Side-chain swaps in an antibody Fv against a DUF5348 domain-containing protein

The target is a DUF5348 domain-containing protein from Flavobacteriales.

Target sequence: MAELKFKEGDKVVMHSCYEAELEEYKGKIWICIEDSFTAKWGEECVFLEGFSGCFDCKYLTLVKL

Starting Fv, with heavy (HC) and light (LC) chains each numbered sequentially: VH: QVQLQQPGSELVRPGASVKLSCKASGYTFTWSDVHWVKQRPGQGLEWIGNIFAAYSITNYNEKFKRKATLTVDTSSNTAYMELSSLTSEDSAVYFCTVNAGEYWGQGTSVTVSS VL: DVVMTQTPLSLPVSLGDQASISCRSSQSYLNSNGENLVHWYLQKPGQSPKLLIYKVSNLDSGVPDRFSGSGSGTDFTLKISRVEAEDLGVYFCSQDFGSHITFGGGTKLEIK

Structure prediction before any mutation:
Amino acid sequence: MAELKFKEGDKVVMHSCYEAELEEYKGKIWICIEDSFTAKWGEECVFLEGFSGCFDCKYLTLVKL
Amino acid sequence: QVQLQQPGSELVRPGASVKLSCKASGYTFTWSDVHWVKQRPGQGLEWIGNIFAAYSITNYNEKFKRKATLTVDTSSNTAYMELSSLTSEDSAVYFCTVNAGEYWGQGTSVTVSS
Amino acid sequence: DVVMTQTPLSLPVSLGDQASISCRSSQSYLNSNGENLVHWYLQKPGQSPKLLIYKVSNLDSGVPDRFSGSGSGTDFTLKISRVEAEDLGVYFCSQDFGSHITFGGGTKLEIK
């Protein structure tokens, strides 16, 4: 299984998690404000513009433009 | 208003397959995660898996990985679950649910009988 | 692997009693916001589950304030301050562990 990683400026959408099902987040296109990074326990995380804290990349997928 | 329409019942033979439908209306289906849940008579709830409609991204409970296959047809706003190699253990009510459990279908009662 | 253990399995009450239902997770989990994604549902015979409480303590729209939820880590509780006839049925907890959801075994709230 390929580990998802993102770059600064990537446009992504949330899926397969609680946040993705919230009315305010459903279908929202997020912008990665930095390259993703491997966190302490091995999960890949990224900061999204307007989201507090980092987000687990396994719940993100690229929006193709 | 959000609605999830499921057929009321399915009678099937052991060893066959069945494809259950969950037709959505009243919200944006494309960006939704649709979850499927099993309930055997008089028993609790088991999460089967989910599918993200826009890109058909699936996640399965390991217990159901060889039993259930989740698909969507975004043109008809319908999620499907196919159950294969049916046995009496598959006789249950199957629900679809969206919006983090806020909305549920009425469930399809599957009866596996010879 | 991950189990939600719900107690009691049956809770006989008189109308007007306080009721308390416990749900224990075999492991702790917090989402990206540091939240426990534990939810509570009521299911009446022949019906679908109905969401009552989301994220431990938030009442879903239209749920009476006699319902409350609390807990953290691995231990979560649903309370009903004064049981009414419409509250009878089977209660389920759930926890979302990311891309996997686990339900508790259920608690039947019934009249003594």

All structures and binding effects described here are computed, not measured.

Round 1 swaps HC phenylalanine 52 to arginine and HC asparagine 99 to leucine, and the calculation strongly disfavors the pair. In the starting design, HC Phe52 in CDR-H2 rests against the target's Val13 and His15, while HC Asn99 in CDR-H3 hydrogen bonds to target Lys26 and, through its backbone, Glu21. The variant has no reliable pose, and either swap could be responsible.

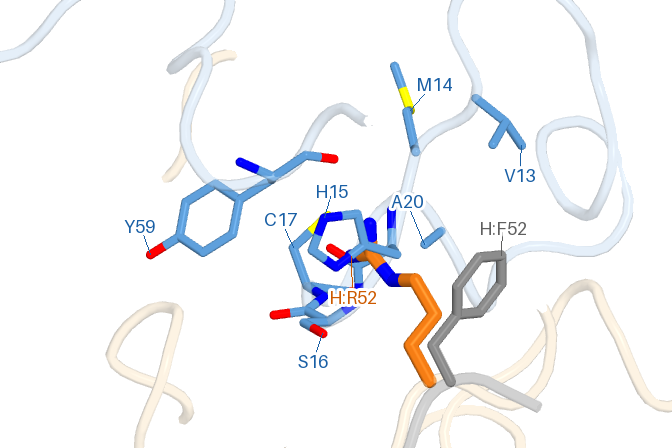
HC phenylalanine 52 to arginine, overlaid on the earlier pose near target Val13 and His15, with the old side chain gray, the new one orange and the target's residues blue. Here and below, any dashes link polar atoms that lie close in one sampled model; a bond that most other predictions lack is treated as absent in the text.

Round 2 changes HC phenylalanine 52 to serine and HC tyrosine 55 to aspartate. The predicted effect is strongly negative. These CDR-H2 rings normally cover target Val13, His15 and Thr61, a patch that small polar side chains probably cannot bury. The model finds no convincing placement for the variant.

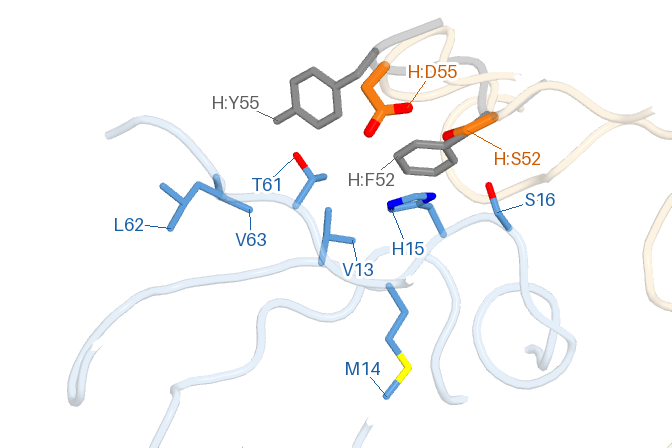
HC phenylalanine 52 to serine and tyrosine 55 to aspartate, overlaid on the earlier pose near target Val13, His15 and Thr61.

Round 3 pairs HC phenylalanine 52 to threonine with LC tyrosine 29 to isoleucine, and it badly underperforms in silico. No dependable pose emerges. LC Tyr29 in CDR-L1 only grazes target Tyr59, so the lost HC ring is the likelier cause.

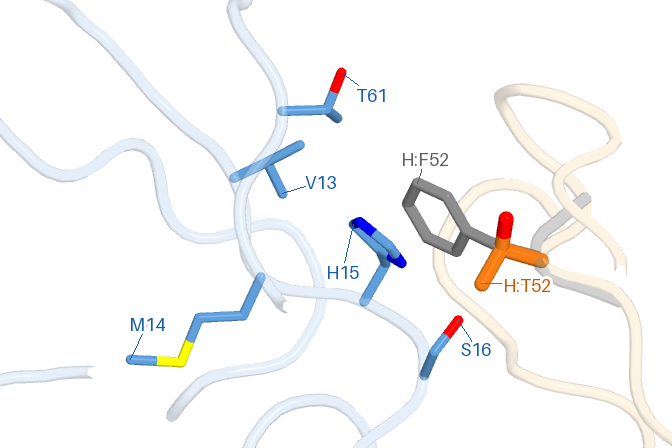
HC phenylalanine 52 to threonine, overlaid on the earlier pose near target Val13 and His15.

Round 4 makes a single swap, HC phenylalanine 52 to serine, which is predicted to diminish binding sharply. This change alone is enough to leave the pose uncertain, suggesting that the ring's fit against target Val13 and His15 anchors the complex. The starting Fv remains the best design so far.

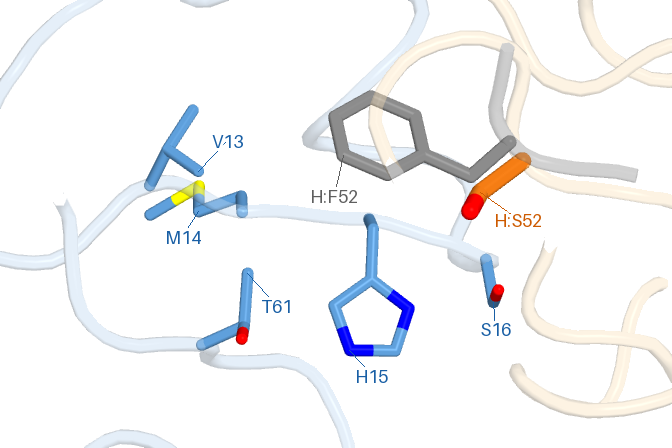
HC phenylalanine 52 to serine, overlaid on the earlier pose near target Val13 and His15.

Round 5 swaps HC aspartate 33 to glutamine and LC serine 32 to tyrosine. The modelled interface improves greatly, and both swaps are carried forward. HC Asp33 in CDR-H1 bonds to the backbone of target Ser16 but lies against Glu21, another acid. Neutral glutamine keeps that bond and adds hydrogen bonds to Glu21 and the Cys17 backbone. In CDR-L1, LC Ser32 touches only target Phe51, whereas tyrosine also spreads over Glu19 and Phe55. Less repulsion and more buried surface are both plausible reasons, and their shares cannot be separated.

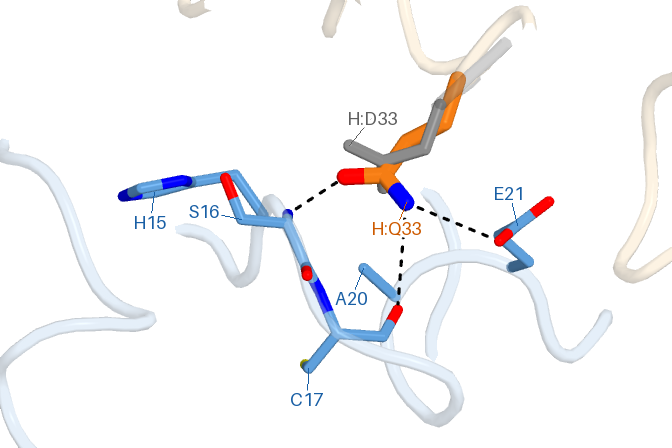
HC aspartate 33 to glutamine, with target Ser16, Cys17 and Glu21.

Round 6 changes HC threonine 30 to tyrosine and LC tyrosine 54 to phenylalanine. The calculation favors the pair, which joins the best design so far. Neither residue at HC position 30 holds a steady contact with the target, and LC position 54, in the framework, only brushes target Tyr18 with either ring. The contacts do not explain this gain.

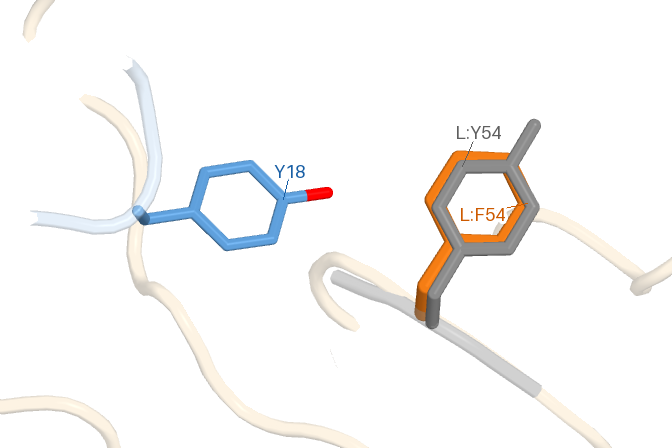
LC tyrosine 54 to phenylalanine, with target Tyr18.

Round 7 tries HC serine 32 to asparagine with HC histidine 35 to lysine, and the predicted effect is negative. Both are in CDR-H1. The asparagine turns a faint contact with target Lys26 into a hydrogen bond, and the lysine makes a salt bridge with target Glu21. However, HC His35 already hydrogen bonds to that glutamate and packs against it, and LC Tyr32 now loses target Phe55. A flexible lysine may be a poor substitute for the fitted ring.

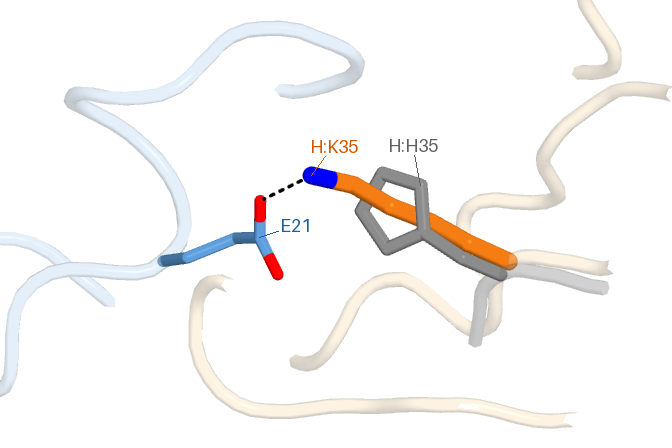
HC histidine 35 to lysine, with target Glu21.

Round 8 swaps LC tyrosine 32 to glutamate and LC leucine 37 to phenylalanine. The modelled interface deteriorates. LC Phe37 keeps the leucine's contact with target Tyr18 and adds Glu19, but LC Glu32 merely skims Cys54 and Phe55, giving up the tyrosine's broad packing. An acid probably suits this aromatic, partly acidic patch poorly, though it is not tested alone.

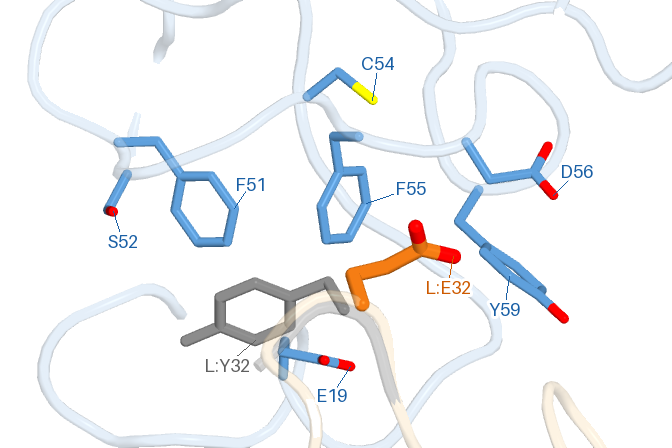
LC tyrosine 32 to glutamate, with target Glu19, Phe51, Cys54 and Phe55.

Round 9 combines HC asparagine 59 to serine with HC alanine 100 to asparagine, and is disfavored by the calculation. In CDR-H2, the shorter serine loses the hydrogen bond to target Ser16. In CDR-H3, HC Asn100 still lies against target Tyr18 and Glu21 and bonds to the Tyr18 backbone, but the alanine's backbone bond to Glu21 is gone. The new bond apparently does not repay those losses.

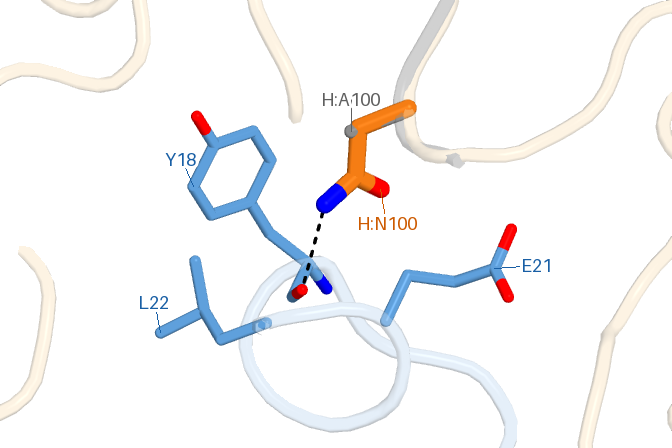
HC alanine 100 to asparagine, with target Tyr18 and Glu21.

Round 10 changes HC serine 32 to lysine and LC lysine 55 to arginine, a pair predicted to diminish binding greatly. LC Arg55 in CDR-L2 keeps its packing on target Tyr18 and adds a hydrogen bond. HC Lys32 reaches target Glu21 but puts a positive charge close to Lys26. Meanwhile, HC His35 loses Glu21 and HC Trp31 loses Val13, so repulsion and disturbed neighbors are plausible causes.

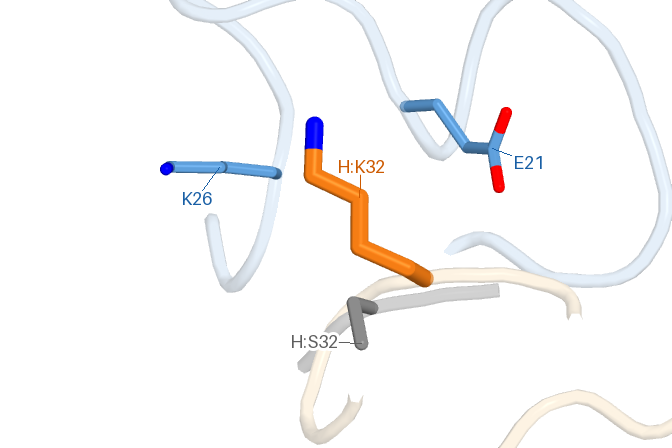
HC serine 32 to lysine, with target Glu21 and Lys26.

Round 11 swaps HC valine 98 to arginine and HC asparagine 99 to glutamate. The calculation heavily disfavors it and gives no trustworthy pose. In the best design so far, HC Val98 hardly meets target Glu21, while HC Asn99 bonds to it through the backbone. A bulky arginine and another acid near that glutamate could each unsettle CDR-H3.

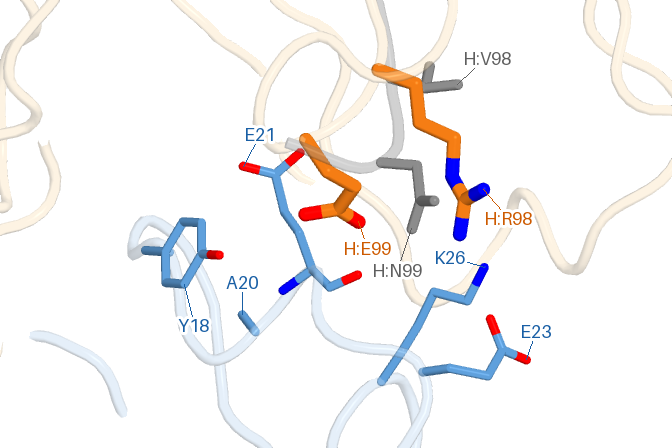
HC valine 98 to arginine and asparagine 99 to glutamate, overlaid on the earlier pose near target Glu21, Glu23 and Lys26.

Round 12 changes HC tyrosine 55 to leucine and HC valine 98 to leucine, and the modelled interface deteriorates markedly. By now HC Tyr55 lies against target Thr61 and Lys64 and hydrogen bonds to the Lys64 backbone. Leucine, shorter and without a hydroxyl, keeps only Thr61. HC Leu98 stays as marginal as the valine, although neighboring HC Asn99 loses its bond to target Glu21.

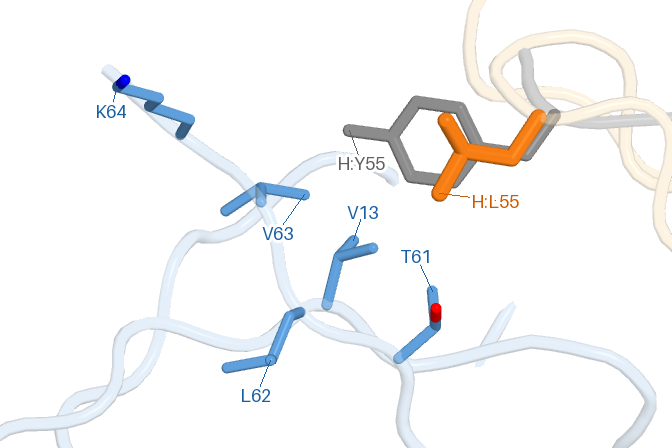
HC tyrosine 55 to leucine, with target Thr61 and Lys64.

Round 13 pairs HC threonine 28 to serine with HC isoleucine 57 to leucine. The predicted effect is strongly negative. The serine gives up a faint CDR-H1 contact with target Lys26, and the leucine in CDR-H2 covers target His15 and Thr61 as isoleucine does. HC Asn99 again loses its bond to Glu21, but these modest changes do not clearly explain so large a drop.

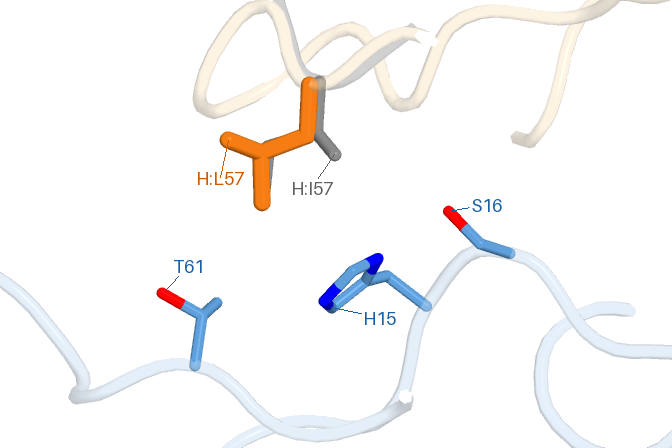
HC isoleucine 57 to leucine, with target His15 and Thr61.

Round 14 swaps only HC tyrosine 55 to arginine, which underperforms in silico by a wide margin. The model cannot settle on a pose. Arginine might be repelled by target Lys64, but aspartate and leucine also appear in poor variants here. The more general inference is that this spot suits tyrosine's ring and hydroxyl.

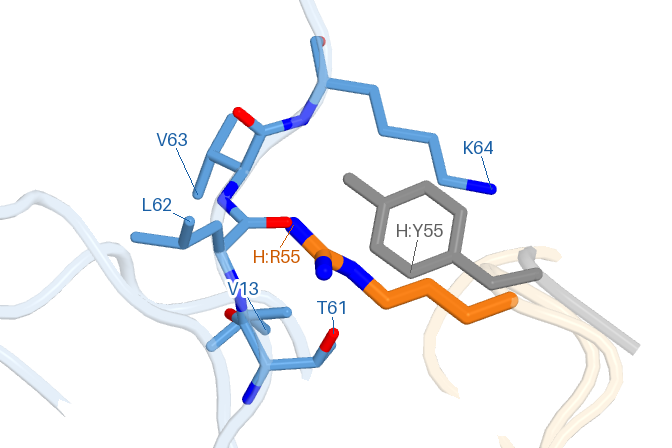
HC tyrosine 55 to arginine, overlaid on the earlier pose near target Thr61 and Lys64.

Round 15 swaps HC glycine 101 to arginine. It is predicted to boost binding and becomes the best design so far. The glycine in CDR-H3 has no lasting target contact, whereas arginine forms a salt bridge with target Glu21. HC His35 stops packing against that glutamate but keeps its hydrogen bond, so the charge seems to help by adding a partner. LC Asp96 and LC Ser99 also settle against target Tyr18 and Ser16, respectively, while LC Tyr32 loses Phe55.

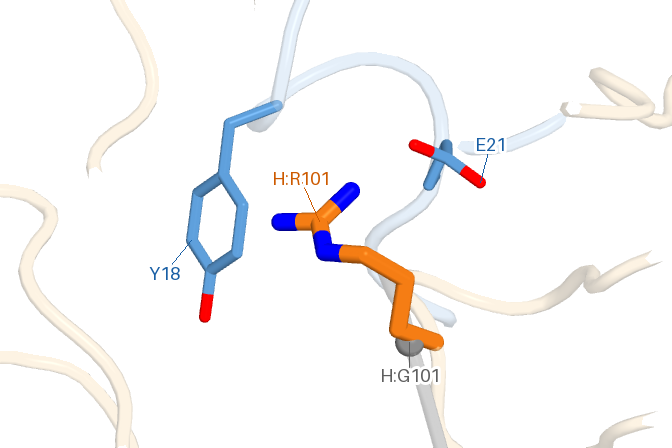
HC glycine 101 to arginine, with target Tyr18 and Glu21.

Round 16 tries HC phenylalanine 52 to threonine with LC aspartate 96 to tyrosine, and the calculation strongly disfavors it. LC Tyr96 in CDR-L3 keeps target Tyr18 and gains a hydrogen bond to Glu21. HC Thr52, however, holds target His15 without reaching Val13, and HC Gln33 shifts from His15 and Ser16 to the Cys17 backbone. As in earlier rounds, the missing phenylalanine is the likely problem.

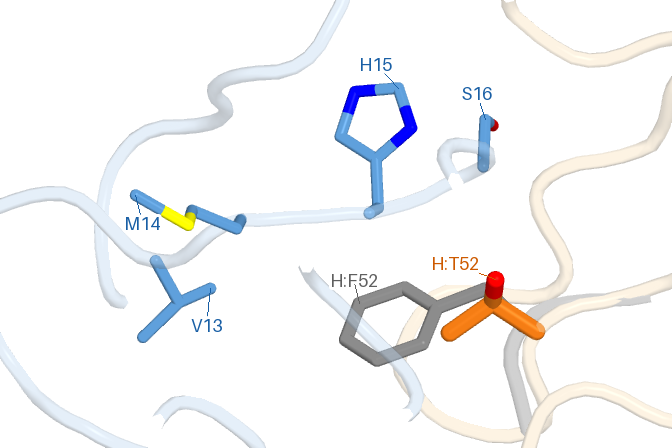
HC phenylalanine 52 to threonine, with target Val13 and His15.

Round 17 changes HC glutamine 33 to isoleucine and HC isoleucine 57 to leucine. Predicted binding is essentially unchanged, and neither swap is kept. HC Ile33 packs against target Ser16 and Glu21 without the glutamine's hydrogen bond, and HC Leu57 keeps His15 but loses Thr61. New contacts from HC Tyr27 to target Lys26 and LC Tyr32 to Phe55 may compensate. This hints that losing the acid at HC position 33 matters more than glutamine's particular bonds, and that HC Leu57 is not always costly.

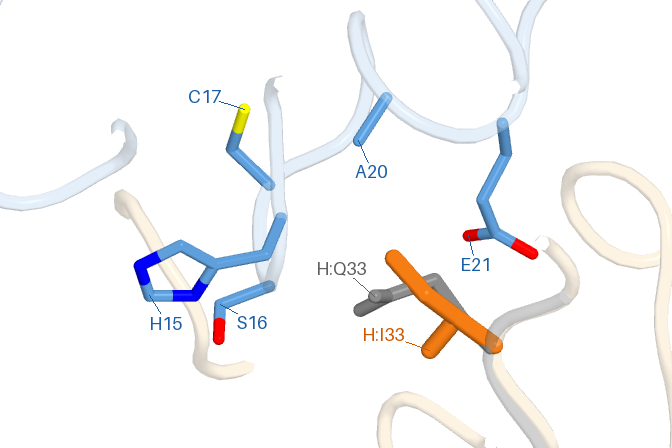
HC glutamine 33 to isoleucine, with target Ser16 and Glu21.

Round 18 swaps HC valine 98 to lysine and LC phenylalanine 54 to serine, and the pair underperforms in silico. The lysine gains a salt bridge with target Glu23 but sits near the like charge of Lys26, and HC Ala100 loses its backbone bond to Glu21. The serine gives up the ring's light touch on target Tyr18. Arginine, leucine and lysine at HC position 98 all occur in poorer variants, so space there may be limited, though none is tested alone.

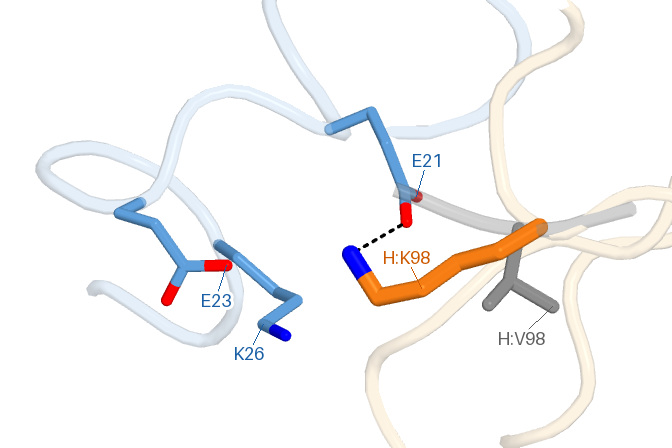
HC valine 98 to lysine, with target Glu21, Glu23 and Lys26.

The overall best is the design from round 15, which far outperforms the start in silico and has a confidently modelled interface. It carries HC Tyr30, HC Gln33, HC Arg101, LC Tyr32 and LC Phe54.

Final sequence: VH: QVQLQQPGSELVRPGASVKLSCKASGYTFYWSQVHWVKQRPGQGLEWIGNIFAAYSITNYNEKFKRKATLTVDTSSNTAYMELSSLTSEDSAVYFCTVNAREYWGQGTSVTVSS VL: DVVMTQTPLSLPVSLGDQASISCRSSQSYLNYNGENLVHWYLQKPGQSPKLLIFKVSNLDSGVPDRFSGSGSGTDFTLKISRVEAEDLGVYFCSQDFGSHITFGGGTKLEIK

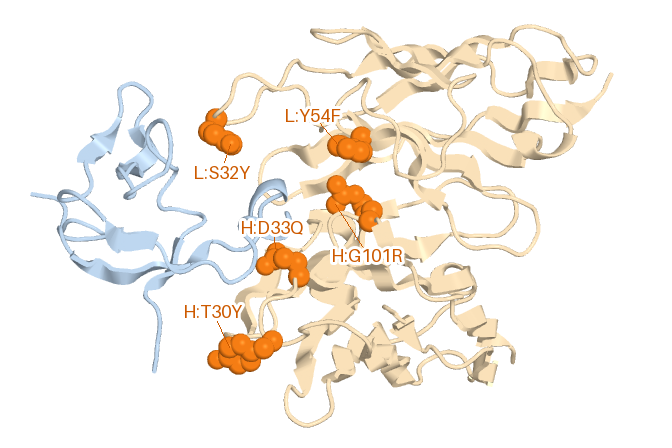
The final complex, with the target pale blue, the binder pale orange and the side chains that differ from the start as orange spheres.

The predictions favor aromatic cover for the target's surface from Val13 and His15 to Thr61 and Lys64. HC Phe52 and HC Tyr55 have the clearest support, since single swaps at either are heavily disfavored, and HC Trp31 and HC Ile57 pack alongside them. Target Ser16 takes hydrogen bonds from the amides of HC Gln33 and HC Asn59.

Around target Glu21, the calculations favor hydrogen bond donors and a well-placed positive charge: HC His35, the backbones of HC Asn99 and HC Ala100, and HC Arg101. HC position 33 appears to prefer a neutral side chain. On the LC side, the favored design packs LC Leu37, His39, Lys55 and Asp96 around target Tyr18 and lays the ring of LC Tyr32 across target Glu19 and Phe51.

The predictions argue against replacing the CDR-H2 rings and, more tentatively, against an acid at HC position 33 or LC position 32, a larger residue at HC position 98, or a positive charge beside target Lys26. A new salt bridge is favored here only where it leaves the existing hydrogen bonds to Glu21 in place.